The target was the excreted virulence factor EspC (Type VII ESX diderm) from Nocardiaceae.

Target sequence: MSETTVKALPVLQAAGSAEDLANAAALRDQTPHAYEITEPAEANAVRALNVAGPFADYMRLVGDSDEDLHVGMYDLLADLRHLSDAVGVDWHDADETAHQRYQEEVAGEL

Starting antibody Fv, with heavy (HC) and light (LC) chains each numbered sequentially: VH: QVQLQESGPGLVKPSETLSLTCTVSGFTISNYNWHWVRQAPGKGLEWLGVILLDGSTLYNTPFTSRLTISVDTSKNQFSLKLSSVTAADTAVYYCARFGLQIVSHWGQGTLVTVSS VL: EIVLTQSPDFQSVTPKEKVTITCRASQSVRIYLHWYQQKPDQSPKLLIKHASILESGIPSRFSGSGSGTDFTLTINSLEAEDAATYYCQQSYETPRTFGQGTKLEIK

Structure prediction before any mutation:
């Protein structure tokens, strides 16, 4: 029996569909907090698990269950812009801040 | 083995530009974000700014009009320029790679004195 | 900008004693609070990351606790080499900020 901690990154790299992401989302309860993980790529894969389930659910909701993940992704991004407009969040400011945080996470800074 | 080493003039005249270079060994500079921090004599640490992976920069608010951080990937170096200096800019300047998931590295620091 | 206020500014301490230093943030930084040690004429050295995680190579007499706005650095059984200035630092938002420092001296 393997003693290896289940890793998020290989599972997400193998995912090709909304169903694959829904199944991967179960790993969220089996992984350490991202800030406890020393390898940045795995830490960031664990961060990605936070959205894998909701993203798969979104794709099902809008009728994208049979689409590839690329289609689901740009549909979600378009809807997030509409939501930002509706609730009064400045999309440009939010996106710039998110990109800065992403770069810190990719560099293993956080 | 990773090392960060600051270099540049230790004395700068008021109103001129303070210019420092940090030489990085042991890492490819384009894979990380690079910070400058300073410490006036007898005072605390002050974060100046960072250059990010994509080449964009973030500067602490008091320095937005005077500070430039840049990278030269061919020399594995990054640099700081602070224009229009006064005696208040006298400090030890540190270059750093912050690493909370990875190992942090700081240069040894270099004192820059602003004086006539 | 998030202001970090340390207490005390200065403390004269006896070896073997327990020392507690606090850091209060002006708004929540969650767990993104870190502790540095700086000895005279040296660069800062990371002691504790993410409020409570001891950096590799740091003696176990150092510990950290807290989340949100109230954080504590503890040195159990102080040693002479621990005479230094200690800084908290937040990485929750830009600009990154440091506390004003706490200087420990040996009696």
């Amino acid at each position: 029996m393997s003693e290896t901690t289940v890793k998020a990154l290989p599972v997400l790299q193998a995912a090709g569909s909304a169903e694959d992401l829904a199944n991967a989302a179960a790993l969220r309860d089996q992984t350490p907090h991202a800030y406890e993980i020393t390898e940045p790529a795995e830490a960031n894969a664990v961060r990605a698990l936070n959205v894998a389930g909701p993203f798969a659910d979104y794709m099902r909701l809008v009728g994208d269950s049979d689409e590839d993940l690329h289609v689901g992704m740009y549909d979600l991004l378009a809807d997030l812009r509409h939501l930002s407009d509706a609730v009064g969040v400045d999309w440009h400011d939010a996106d710039e801040t998110a990109h800065q945080r992403y770069q810190e996470e990719v560099a293993g800074e956080l | 083995q990773v090392q960060l080493q600051e270099s540049g003039p230790g004395l700068v005249k008021p109103s001129e530009t303070l210019s420092l270079t940090c030489t990085v060994s042991g890492f490819t500079i384009s894979n990380y974000n690079w910070h400058w921090v300073r410490q006036a004599p007898g005072k605390g640490l002050e974060w100046l700014g960072v250059i990010l992976l994509d080449g964009s920069t973030l500067y602490n608010t008091p320095f937005t009009s005077r500070l430039t951080i840049s990278v030269d990937t061919s020399k594995n170096q990054f640099s700081l320029k602070l224009s229009s200096v006064t005696a208040a800019d006298t400090a030890v300047y540190y270059c750093a790679r912050f690493g909370l998931q990875i190992v942090s590295h700081w240069g040894q620091g270099t004192l820059v004195t602003v004086s006539s | 900008e998030i202001v970090l206020t340390q207490s005390p500014d200065f403390q004269s301490v006896t070896p073997k004693e327990k020392v507690t230093i606090t850091c209060r943030a002006s708004q929540s930084v969650r767990i993104y609070l870190h502790w540095y040690q700086q000895k005279p004429d040296q660069s800062p050295k990371l002691l504790i990351k993410h409020a409570s995680i001891l950096e590799s190579g740091i003696p176990s007499r150092f510990s950290g606790s807290g989340s949100g706005t109230d954080f504590t650095l503890t040195i159990n059984s102080l040693e002479a080499e621990d005479a230094a200035t200690y800084y908290c630092q937040q990485s929750y938002e830009t600009p990154r900020t440091f506390g004003q420092g706490t200087k420990l001296e040996i009696k």

All structures and binding outcomes described here were predicted computationally, and none was measured.

The first mutant modeled was HC Q101H, and it appeared to leave binding about the same. The CDR-H3 glutamine had hydrogen-bonded to the backbone of target A34 and I37. Histidine bonded to the backbone of target I37 and L110, added packing against Y35 and P40, and kept the main-chain bond to G108. Hydrogen bonds lost at HC D54 and HC I102 may have offset these gains, and the starting design was retained.

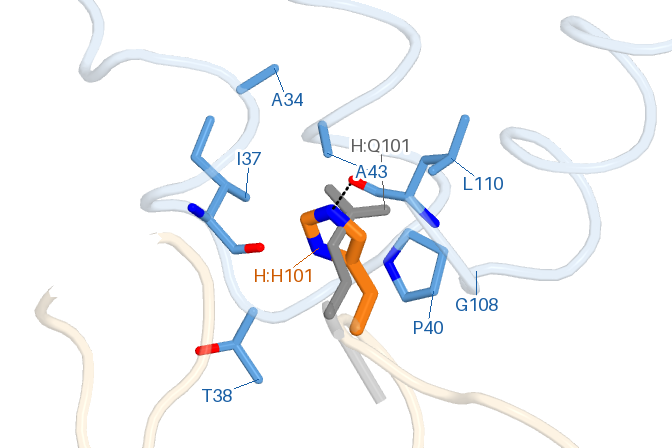
HC Q101H, with the old side chain in gray, the new one in orange and target residues including A34, I37, G108 and L110 in blue. Throughout, dashed lines are the polar contacts of just the one model drawn; the text follows the consensus of the predictions, so the two can differ.

With HC Q101A, the binder was predicted to hold the target much as before. Alanine gave up the bonds to target A34 and I37 but preserved the main-chain bond to G108, while HC L53 and HC L100 gained packing on target A107 and L110, respectively. The glutamine side chain thus seemed dispensable, although its removal offered no advantage and was not adopted.

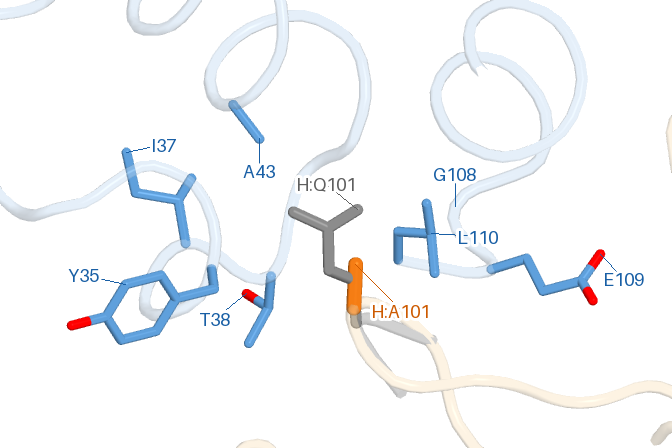
HC Q101A beside target I37, T38, G108 and L110.

The computed effect of HC H35A + LC S91T on binding was a large reduction. HC H35, in CDR-H1, had packed against target E109 and hydrogen-bonded to it, whereas LC S91, in CDR-L3, had only grazed the target. The mutant could not be placed reliably. Depriving the carboxylate of a polar partner was a plausible cause, but the two mutations were not separated.

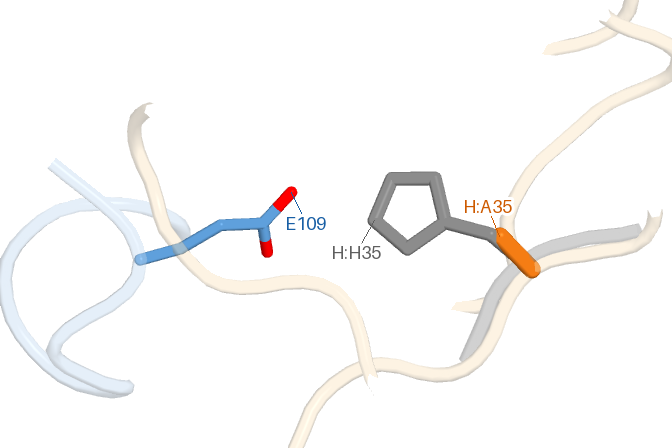
HC H35A, superposed on the earlier pose, beside target E109.

Modeling of HC I102L + LC I31P suggested enhanced binding. In CDR-H3, isoleucine had packed against target P40 and G108 and made a main-chain bond to the latter, yet leucine kept no consistent contact. In CDR-L1, proline lay against target Y35, as isoleucine had. These contacts did not explain the gain, but the double mutant became the best design so far.

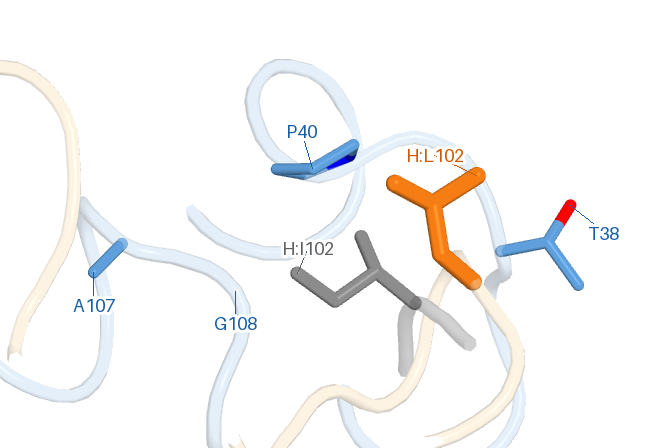
HC I102L near target T38, P40, A107 and G108.

With HC N33Y added, the binder was expected to bind far less avidly. This CDR-H1 asparagine had hydrogen-bonded to both the backbone of target Q103 and the side chain of E109. No dependable complex emerged with tyrosine, probably because a bulky ring could not reproduce the bridge made by a short amide.

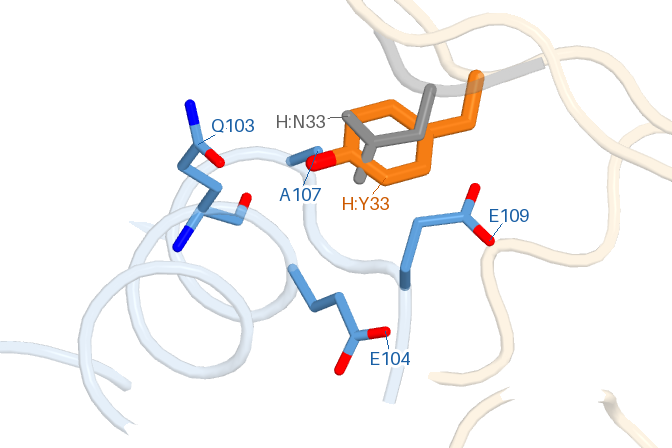
HC N33Y among target Q103, E104, A107 and E109.

The predicted effect of the reversion LC P31I, judged against the best design so far, was a reduction in binding. Either residue packed against target Y35, but the reversion cost a backbone hydrogen bond from LC S91 to target R101. Proline therefore appeared to contribute in its own right, perhaps by restraining CDR-L1 in a way that helped position neighboring CDR-L3, and it was kept.

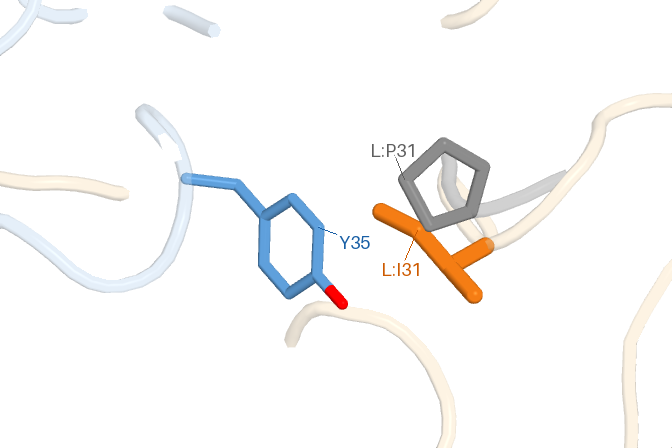
LC P31I beside target Y35.

The next mutant modeled, HC N33K + LC S91M, appeared to impair binding severely. It replaced the asparagine bridging target Q103 and E109 together with the serine whose backbone bonded to target R101, and it yielded no credible binding mode. Although lysine could in principle pair with a glutamate, both new side chains may have been too long, and neither could be blamed alone.

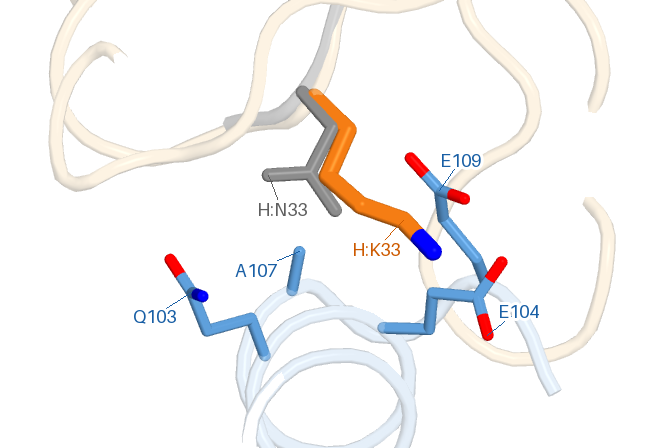
HC N33K, superposed on the earlier pose, with target Q103, E104, A107 and E109.

With HC F98Y, predicted binding was much weaker. The CDR-H3 phenylalanine had only lightly touched target E109 in the best design so far, yet adding a hydroxyl left the position of the binder uncertain. So slight a contact did not account for the loss, though the ring may have occupied a space with no room for another polar atom.

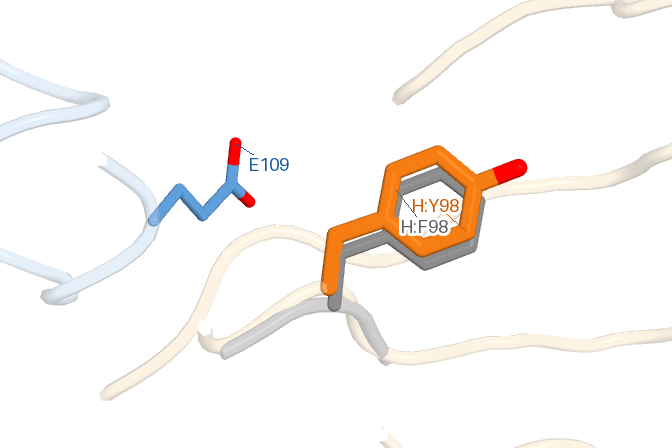
HC F98Y beside target E109.

The effect of LC R96Y on modeled binding was a reduction. The CDR-L3 arginine had formed salt bridges with target E104 and E109, whereas tyrosine offered only a hydrogen bond to E104. A new bond from LC T94 to target Q100 came with lost packing at HC L53 and HC L100. The two carboxylates seemed better served by a positive charge, and arginine stayed.

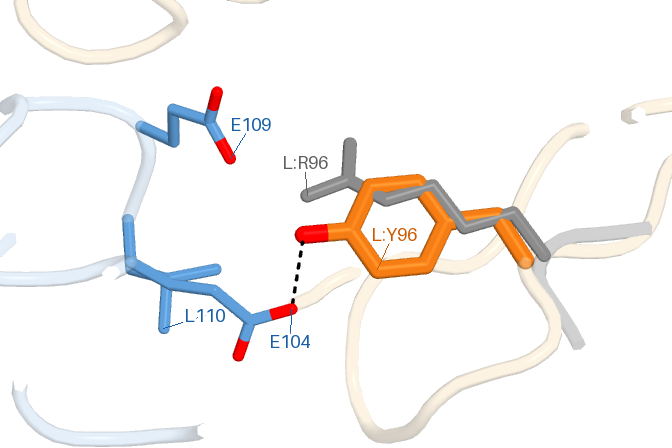
LC R96Y with target E104, E109 and L110.

When HC L53K was modeled, it appeared to weaken binding greatly. The CDR-H2 leucine had rested against target Q103 and V106 while its backbone bonded to Q103. The lysine mutant had no well-defined placement, suggesting that a flexible, charged side chain was a poor substitute for a branched hydrophobic one next to the valine.

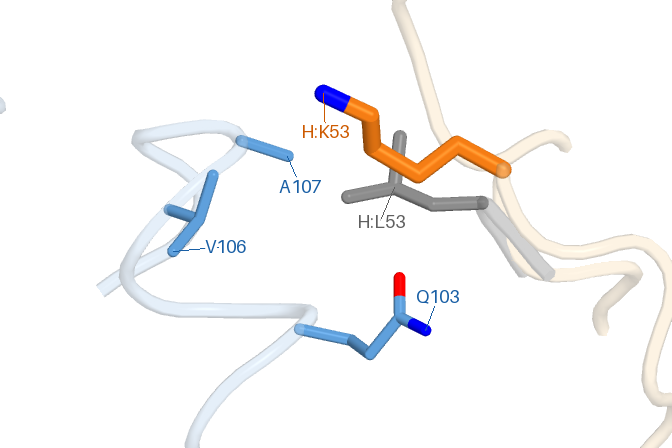
HC L53K near target Q103, V106 and A107.

With HC L52F, the binder was predicted to bind more avidly. Phenylalanine in CDR-H2 packed against the same target residues as leucine, Q100 and Q103, while HC L58 lost its contact with target Q100 and LC I53 its contact with target Y35. No new partner explained the improvement, but a flat ring may have covered the glutamines more closely. The mutation was carried forward.

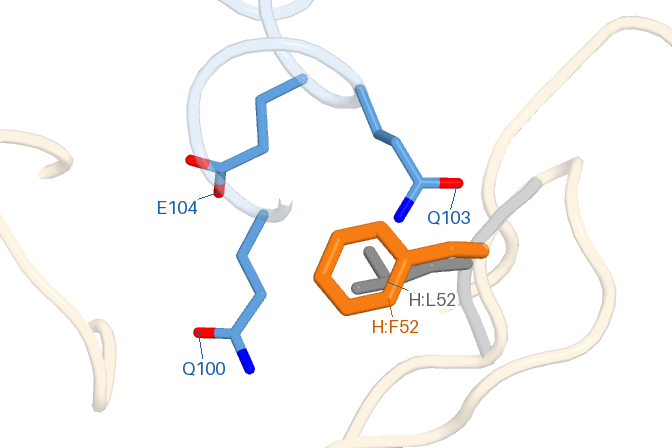
HC L52F with target Q100, Q103 and E104.

The computed effect of LC T94N on this new background was an improvement. The CDR-L3 threonine had scarcely reached target E104, whereas asparagine hydrogen-bonded to it, and HC F52 now packed against that glutamate too. The amide carries its donor farther from the backbone than the threonine hydroxyl, which probably closed the gap. This mutant became the best design so far.

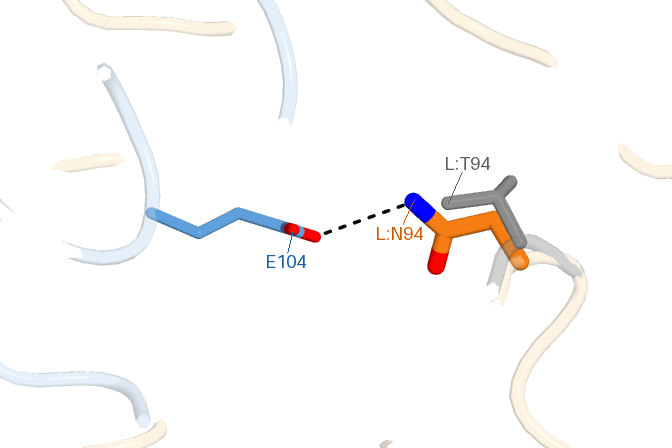
LC T94N beside target E104.

The combination HC F52W + LC Y92F appeared in the model to impair binding. Tryptophan retained packing on target Q100 and Q103 but not E104, and adjacent HC L53 lost its backbone bond to target Q103 and its contact with V106. In CDR-L3, LC F92 preserved the backbone bond to target R101. The contacts pointed to crowding by the larger indole, although the paired mutations left that attribution tentative.

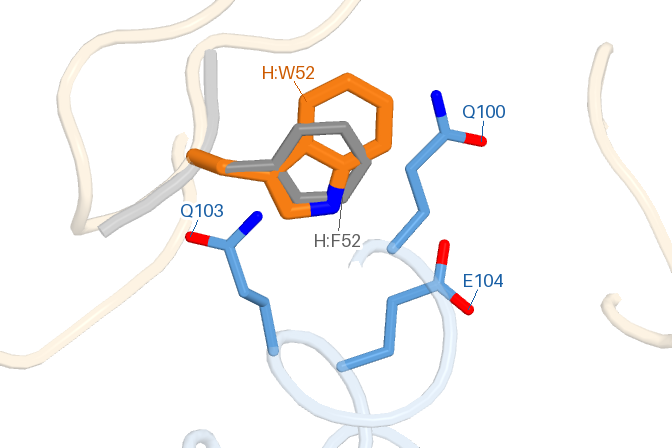
HC F52W with target Q100, Q103 and E104.

With HC N33R + HC F52N, the binder was expected to bind far more weakly. The pair removed both the amide linking target Q103 and E109 and the ring covering Q100, Q103 and E104, and no trustworthy complex was obtained. Either change could have been responsible, although every mutant with a larger residue in place of HC N33 had fared similarly.

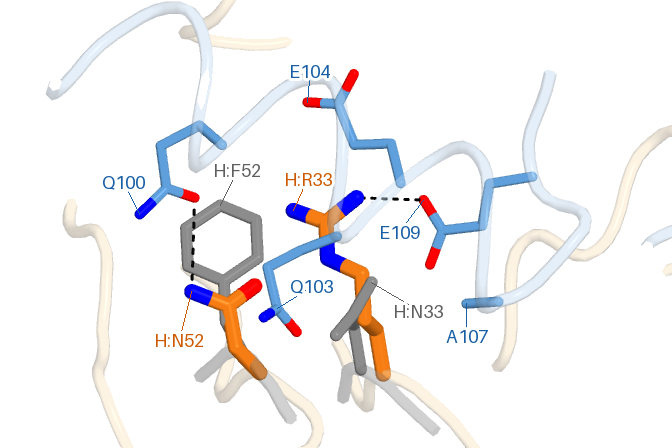
HC N33R + HC F52N among target Q100, Q103, E104 and E109.

The predicted effect of HC H35K + LC S91W was a steep reduction in binding. Lysine turned the hydrogen bond with target E109 into a salt bridge, but tryptophan lost the backbone bond to target R101 and merely brushed E109 and L110. HC F98 and HC L100 ceased to pack against target E109, although HC L100 gained a main-chain bond to it, and LC P31 lost contact with target Y35. The added charge pair apparently could not compensate for the disturbed packing, whichever mutation caused it.

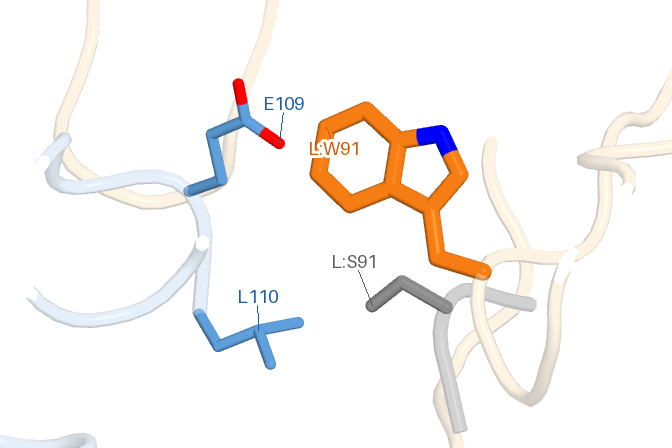
LC S91W near target E109 and L110.

Modeling of HC S56Y indicated impaired binding. The CDR-H2 serine had made only marginal contact with target Q103. Tyrosine reached target Q100, but HC L53 again lost its backbone bond to target Q103 and its packing on V106. As in the mutant containing HC F52W, extra bulk may have shifted the loop away from its seat on the helix.

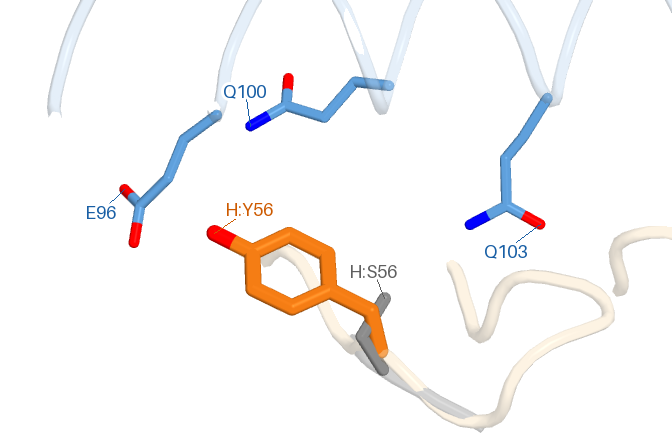
HC S56Y near target E96, Q100 and Q103.

With the reversion HC F52L, the binder was predicted to bind less avidly. Leucine still packed against target Q100 and Q103 but no longer against E104. A regained hydrogen bond from HC D54 to target Q103 and renewed packing of HC L58 on target Q100 did not make up the difference, which supported a real contribution from the phenyl ring in the model.

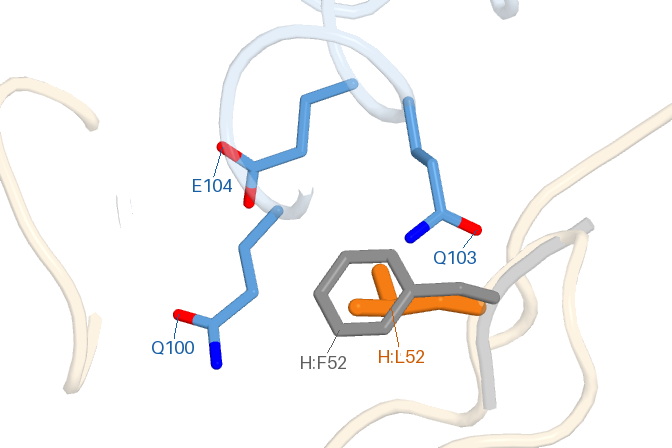
HC F52L with target Q100, Q103 and E104.

The best design overall thus carried HC L52F + HC I102L + LC I31P + LC T94N. Its predicted binding was far better than that of the starting design, and its interface was modeled with moderate confidence.

Final sequences: VH: QVQLQESGPGLVKPSETLSLTCTVSGFTISNYNWHWVRQAPGKGLEWLGVIFLDGSTLYNTPFTSRLTISVDTSKNQFSLKLSSVTAADTAVYYCARFGLQLVSHWGQGTLVTVSS VL: EIVLTQSPDFQSVTPKEKVTITCRASQSVRPYLHWYQQKPDQSPKLLIKHASILESGIPSRFSGSGSGTDFTLTINSLEAEDAATYYCQQSYENPRTFGQGTKLEIK

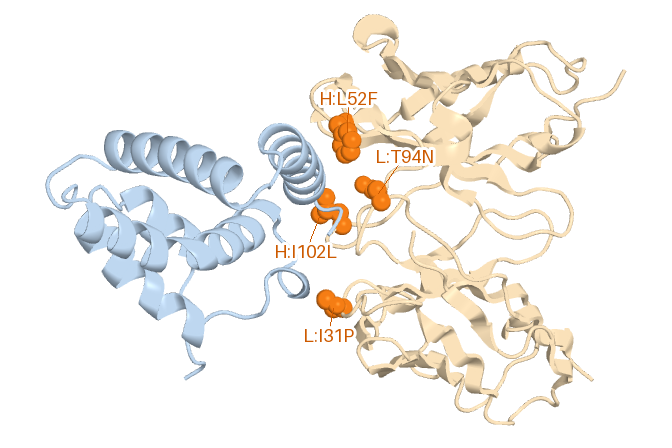
The final complex, with the target in pale blue, the binder in pale orange and side chains that differ from the start as orange spheres.

Taken together, the predictions favored a binder that engaged the target helix from H99 to A107 and closely surrounded E109 in the tail beyond it. That glutamate was best served by the short amide of HC N33, a hydrogen bond from HC H35, the plain phenyl ring of HC F98 and the positive charge of LC R96, which also shared target E104 with the amide of LC N94. Along the helix, the preferred residues were phenylalanine at HC 52, over leucine, and hydrophobic leucine at HC 53, over lysine. Proline was favored at LC 31, against target Y35. Backbone bonds held target R101 and G108, and HC 101 tolerated both histidine and alanine while its bond to G108 persisted.

The predictions argued against enlarging HC N33, HC S56 or HC F98 and against removing the charge of LC R96. Replacements of HC H35 and LC S91, and tryptophan at HC 52, also looked unfavorable, although they were seen only in double mutants. A new contact was generally not worth having if it came at the expense of the existing packing around target V106 and E109.